Interviewer: A lysine stands out at this site, on a target loop between a glycine and a valine. Which proteins are we looking at?

Designer: The target is an AMP-binding enzyme from Paenibacillus, possibly one domain of it, and the binder is a nanobody. All structures and shifts in binding are computed, with no measurement to confirm them.

Interviewer: The target sequence is: YRIETGEVESQLLQADGVREAVVIVREDGGGQKALCAYYTAEGELAASSLRSALAQELPGYMIPSYFIRLERIPLTPNGKVDRKALPAPEAG

The starting nanobody, numbered sequentially along its chain, is: QVQLQESGGGLVQAGGSLRLSCAASGGSFRLGLMGWFRQAPGKEREFVAASIESDGGTYYADSVRGRFTISRDNAKNTVYLEMNSLKPEDTAVYYCAASKKIFVDLSDPGRYSFWGQGTQVTVSS

The two are predicted to dock like this:
Amino acid sequence: YRIETGEVESQLLQADGVREAVVIVREDGGGQKALCAYYTAEGELAASSLRSALAQELPGYMIPSYFIRLERIPLTPNGKVDRKALPAPEAG
Amino acid sequence: QVQLQESGGGLVQAGGSLRLSCAASGGSFRLGLMGWFRQAPGKEREFVAASIESDGGTYYADSVRGRFTISRDNAKNTVYLEMNSLKPEDTAVYYCAASKKIFVDLSDPGRYSFWGQGTQVTVSS
Repeated sequence: YRIETGEVESQLLQADGVREAVVIVREDGGGQKALCAYYTAEGELAASSLRSALAQELPGYMIPSYFIRLERIPLTPNGKVDRKALPAPEAG
Repeated sequence: QVQLQESGGGLVQAGGSLRLSCAASGGSFRLGLMGWFRQAPGKEREFVAASIESDGGTYYADSVRGRFTISRDNAKNTVYLEMNSLKPEDTAVYYCAASKKIFVDLSDPGRYSFWGQGTQVTVSS
């Protein structure tokens, strides 16, 4: 399947408390390509709650394998995601 | 409904300066992201600058960095673009854009929910 990461990002941002979101495909620690969600949020927001919310709207293959909460999403001076500054997904 | 109104455009000679303003109205809200895009005839709309409310971060296209400065007045829900050392290549319609939530990449016009009608900037050689 081909994944529209922008659709996943849009669904994440509809969740209460989420302020910023970016979804990318990255290699995890095992060398497998995985869908990674990076987000910032207000208050307490469990990754399981986000996963459940996405599952109500998206097919299973579009559900990120990793949900990584950040204090901010790192950006280049041009306002693009600084992918090199994003923490790697950690196998759980 | 959020409404954005640009002002400050006009005709200027190369090397000159202009200051654009964009006022947001239409209710009680916070705009986490405000910025400027421009579109020259026959070209796609391109990113100029953006300002993030929460940390005051500012971001610029390479073509304008060092010449343009974005700033915000959050009390007035207004963003400004000071444009210095203007070149003929800066000639375009300049659009104010905003979003309540921050979609990354900030340079993607599809990430912005609200748009002004635009103000013309013309730089003569």

What does D55I do in the binder's CDR2?

Designer: It comes out behind in the prediction. The aspartate forms a salt bridge with target R72, while the isoleucine candidate cannot be placed reliably. A hydrophobic side chain may suit this polar spot poorly.

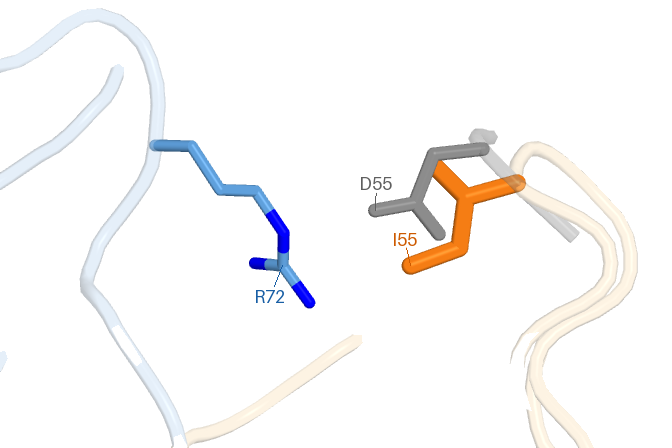
D55I is shown near target R72, with the old side chain gray, the new one orange and target residues blue. In every panel, a dashed line is a polar contact in that particular model; some don't hold up in repeat predictions, and the text doesn't count them.

Interviewer: And D55Q/L106Q, which also changes CDR3?

Designer: Predicted binding is much weaker, with no dependable pose. Besides removing the charge at 55, this replaces a leucine that rests against target L75 and G79 and makes a backbone hydrogen bond with G79. Polar glutamine probably fits there badly, though either change could be responsible.

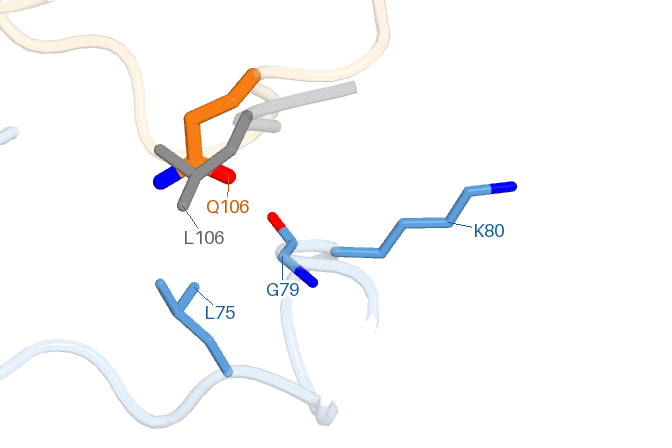
L106Q is shown with target L75, G79 and K80.

Interviewer: How does S107T fare in CDR3?

Designer: It underperforms in silico. Serine hydrogen-bonds to target K80, the loop lysine, whereas threonine only leans on it, perhaps because its methyl group reorients the hydroxyl. Binder I102 also loses its backbone bond to target R19.

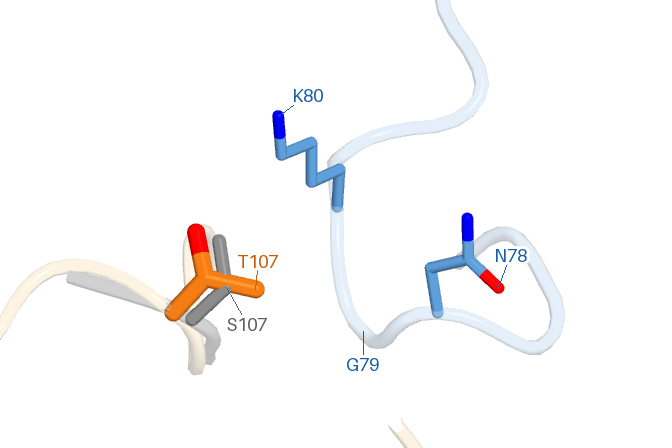
S107T appears beside target N78, G79 and K80.

Interviewer: What about I102V in the same loop?

Designer: The prediction is essentially unchanged, so the starting sequence remains the working design. Valine keeps the backbone bond to target R19 and the contact with E20, although binder V104 slips off target I73. Isoleucine's extra carbon seems dispensable.

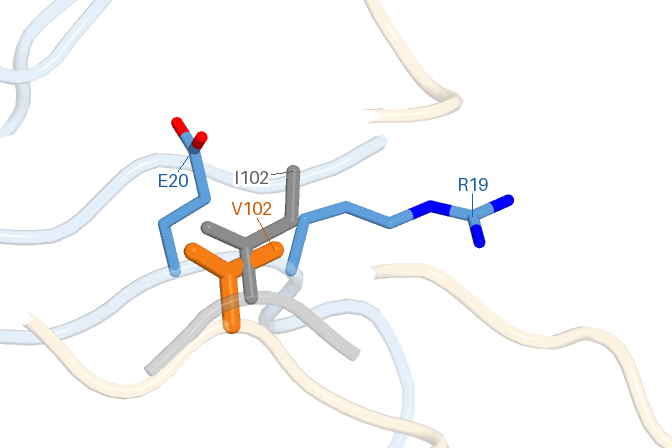
I102V is shown with target R19 and E20.

Interviewer: And F103V/S107R?

Designer: It comes out about level and is not kept. Phenylalanine covers target S10 and L13, while valine only grazes L13. The arginine lies against target N78 and K80, bringing like charges close. Binder R65 loses its bond to target N78, and binder V104 its contact with I73. Gains and losses may cancel.

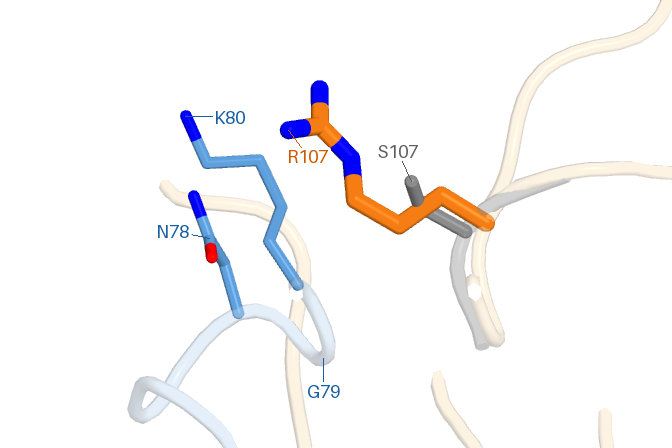
S107R appears with target N78, G79 and K80.

Interviewer: What happens with L106P?

Designer: It falls far behind in the prediction, and its placement is uncertain. Proline lacks a backbone amide hydrogen and constrains the loop, so it plausibly disrupts both the pairing with target G79 and leucine's fit against target L75.

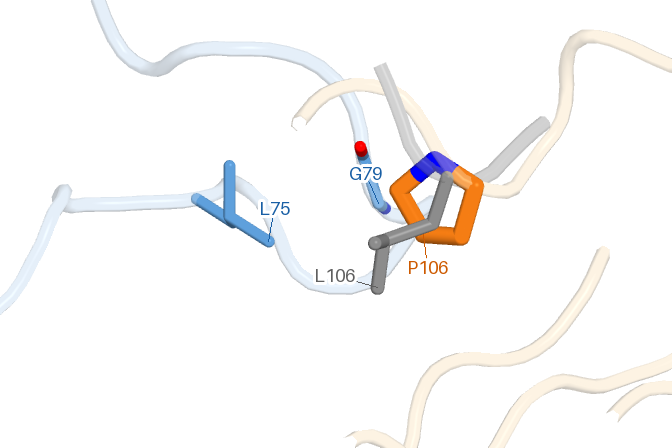
L106P is shown beside target L75 and G79.

Interviewer: And next door, D105S?

Designer: Predicted binding is far weaker, with no trustworthy pose. The aspartate lies against target K80 and forms a salt bridge with it. Serine is shorter and neutral, which suggests that this charge pairing matters.

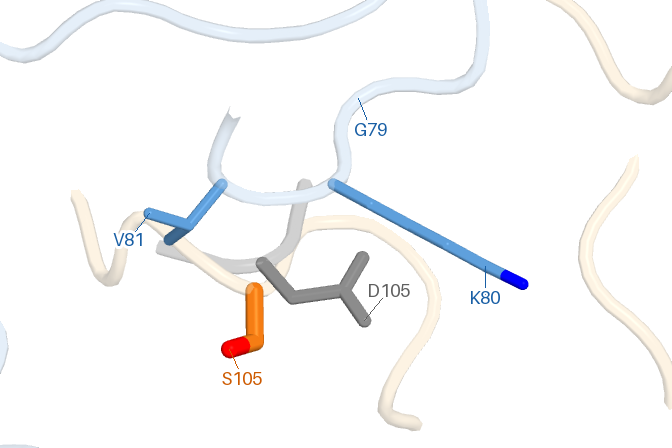
D105S appears with target G79, K80 and V81.

Interviewer: How about D55E/V104I?

Designer: It outperforms the start in silico and becomes the working design. Valine touches target I73, L75 and V81, while isoleucine reaches V22, L75, K80 and V81. Binder E55 gives up the bridge to target R72, and binder R65 its bond to N78. Fuller packing of a hydrophobic patch is the likely gain, but the changes are not tested separately.

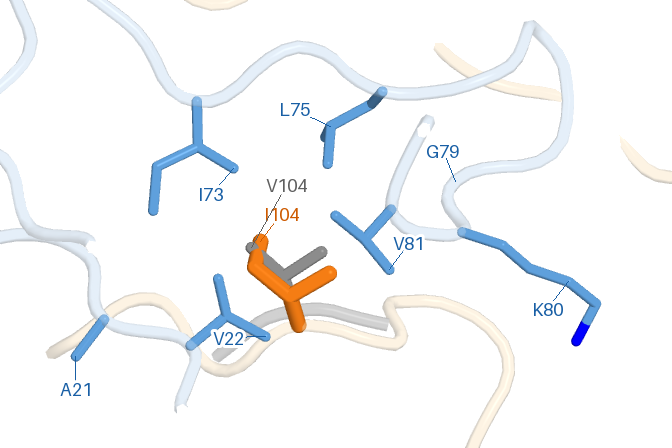
V104I is shown among target A21, V22, I73, L75, G79, K80 and V81.

Interviewer: From there, what does Y59W/I102L do?

Designer: It underperforms badly in silico, leaving no reliable pose. The CDR2 tyrosine lies across target L75, P77 and G79, where tryptophan may be too bulky. Leucine lacks the beta branching that may help position 102 pair with the target strand at R19. Either could be at fault.

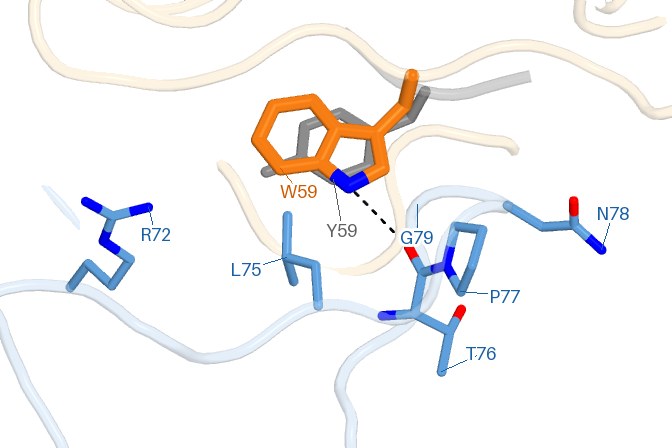
Y59W appears with target R72 and the loop from L75 to G79.

Interviewer: And I104Q/S107L?

Designer: Predicted binding is much weaker, and no convincing complex emerges. Glutamine brings a polar group to the hydrophobic patch around target V22 and V81, while leucine removes the hydroxyl that bonds to target K80. Both are plausible costs.

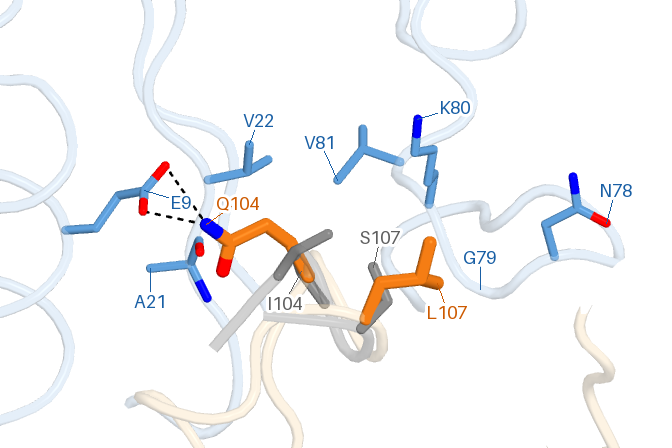
I104Q/S107L is shown with target E9, A21, V22 and N78 through V81.

Interviewer: What of G56S/K101F?

Designer: This candidate lands far behind in the prediction, without a settled pose. In CDR2, the glycine's backbone bonds to target R72. In CDR3, the lysine touches target L13 and hydrogen-bonds to the backbone of L13, A15 and V18. A phenyl ring cannot donate those bonds, though losing glycine's flexibility may hurt too.

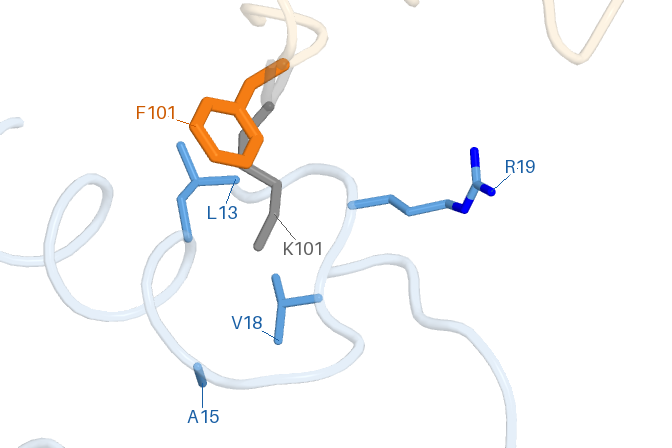
K101F appears beside target L13, A15, V18 and R19.

Interviewer: And Y59H/S107A?

Designer: It underperforms the working design in silico. Histidine keeps target L75 and G79 and bonds to the backbone of T76, but leaves P77. Alanine loses the bond to target K80. Binder R65 regains its bond to target N78, apparently without making up the difference.

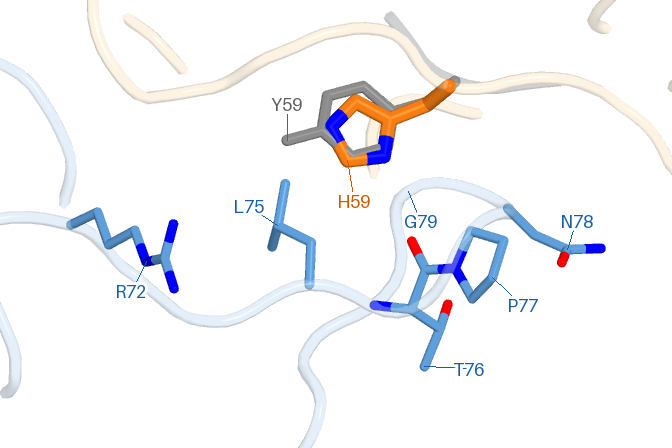
Y59H is shown with target R72 and L75 through G79.

Interviewer: What does F103R do?

Designer: Predicted binding is stronger, and the change is carried forward. Arginine leaves target S10 but still lies against L13, and it forms a salt bridge with E9 in place of binder R111. Binder I102 gains a backbone bond to target A21, and binder R30 and K100 engage target R19. A long chain with a charged tip seems well suited to a leucine beside a glutamate.

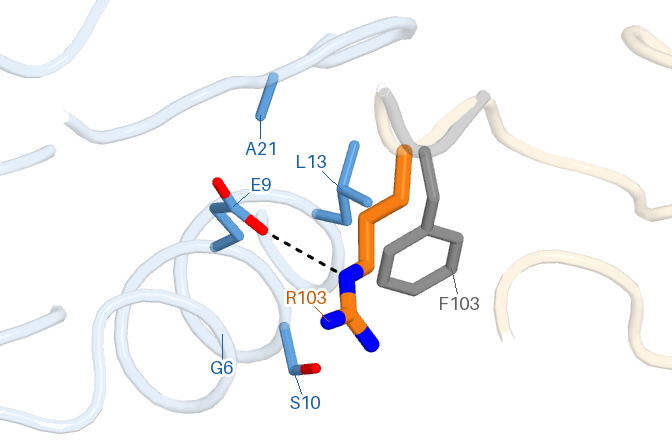
F103R appears with target G6, E9, S10, L13 and A21.

Interviewer: How does I52R/I102V compare?

Designer: It comes out ahead in the prediction, and both changes join the working design. In CDR2, isoleucine only brushes target E20, R72 and L75. Arginine settles against E20 and L75, forms a salt bridge with E20 and bonds to the backbone of I73. Valine preserves the contacts at 102 and is neutral alone in the starting design, so arginine probably supplies the gain.

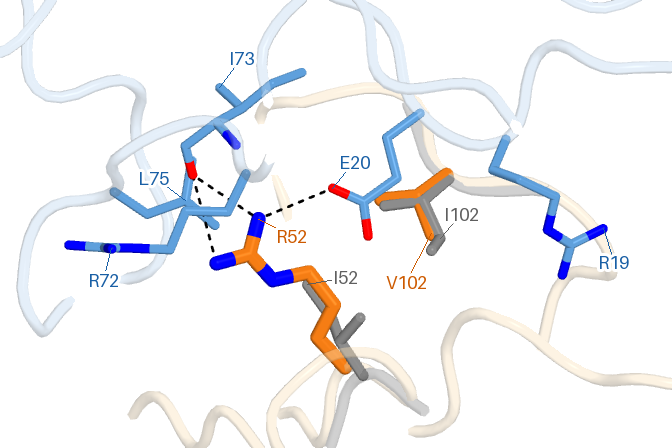
I52R/I102V is shown with target R19, E20, R72, I73 and L75.

Interviewer: And L31N in CDR1?

Designer: Predicted binding is far weaker. Leucine has no lasting target contact, while asparagine touches target R19. Binder R30 loses its contact with R19 and its salt bridge to target E42. Binder E53 nears the like-charged target E20 but gains a bridge to R72, and binder R103 gains a bond to target S10. These mixed shifts don't readily explain so large a drop; leucine may support the loop's shape.

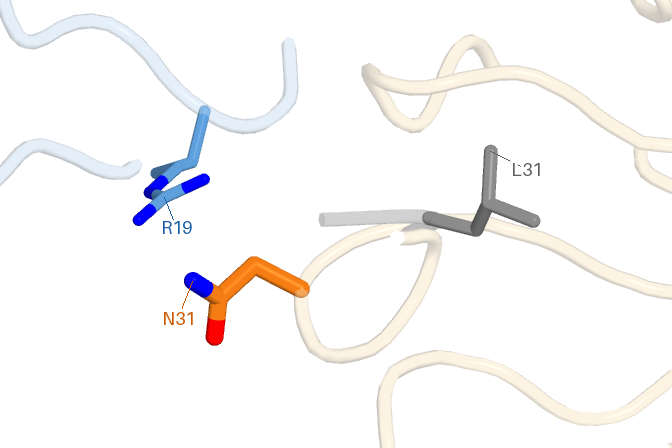
L31N appears near target R19, with the old binder laid onto the new pose.

Interviewer: What about Y59I?

Designer: It roughly ties in silico and is not adopted. Isoleucine keeps target P77 and G79 but not L75. Binder Y60 and D62 lose their bonds to target P77 and N78, and binder R52 no longer rests against target E20. The contacts don't explain why this costs so little.

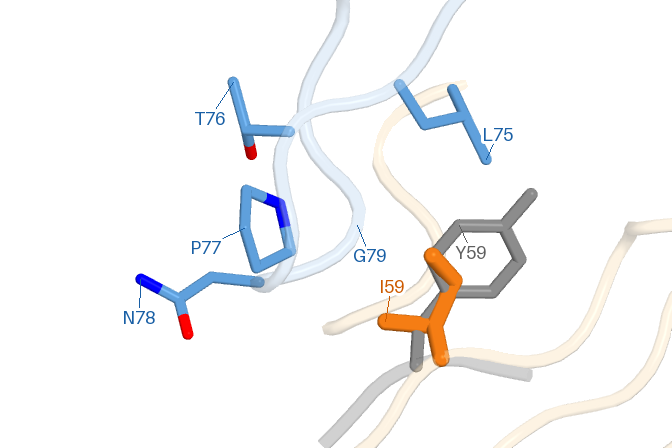
Y59I is shown with target L75 through G79.

Interviewer: Which design comes out best overall?

Designer: The one carrying I52R/D55E/I102V/F103R/V104I, which is far ahead of the start in the prediction and has a confidently modelled interface. Its sequence is: QVQLQESGGGLVQAGGSLRLSCAASGGSFRLGLMGWFRQAPGKEREFVAASRESEGGTYYADSVRGRFTISRDNAKNTVYLEMNSLKPEDTAVYYCAASKKVRIDLSDPGRYSFWGQGTQVTVSS

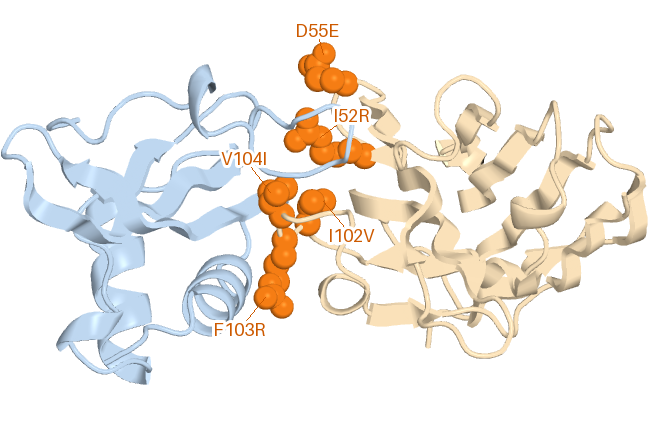
The whole final complex shows the target in pale blue and the binder in pale orange, with side chains that differ from the start as orange spheres.

Interviewer: So what does this target want from a binder?

Designer: The predictions favor a CDR3 whose backbone pairs with target R19, A21 and G79. Valine or isoleucine serves at binder position 102, while hydrophobic I104 and L106 cover the patch around target L75. Around that core, they favor complementary polar groups: binder K101 for the target backbone near L13, R103 for target E9, R52 for target E20, and D105 with S107 for target K80. Binder Y59 lies on the target's P77 loop, where isoleucine is tolerated too.

They argue against proline at binder position 106, removing the charge at 105, threonine at 107, isoleucine at 55 and asparagine at 31. Less certainly, because those changes come in pairs, they also disfavor glutamine at 104 or 106, phenylalanine at 101 and tryptophan at 59.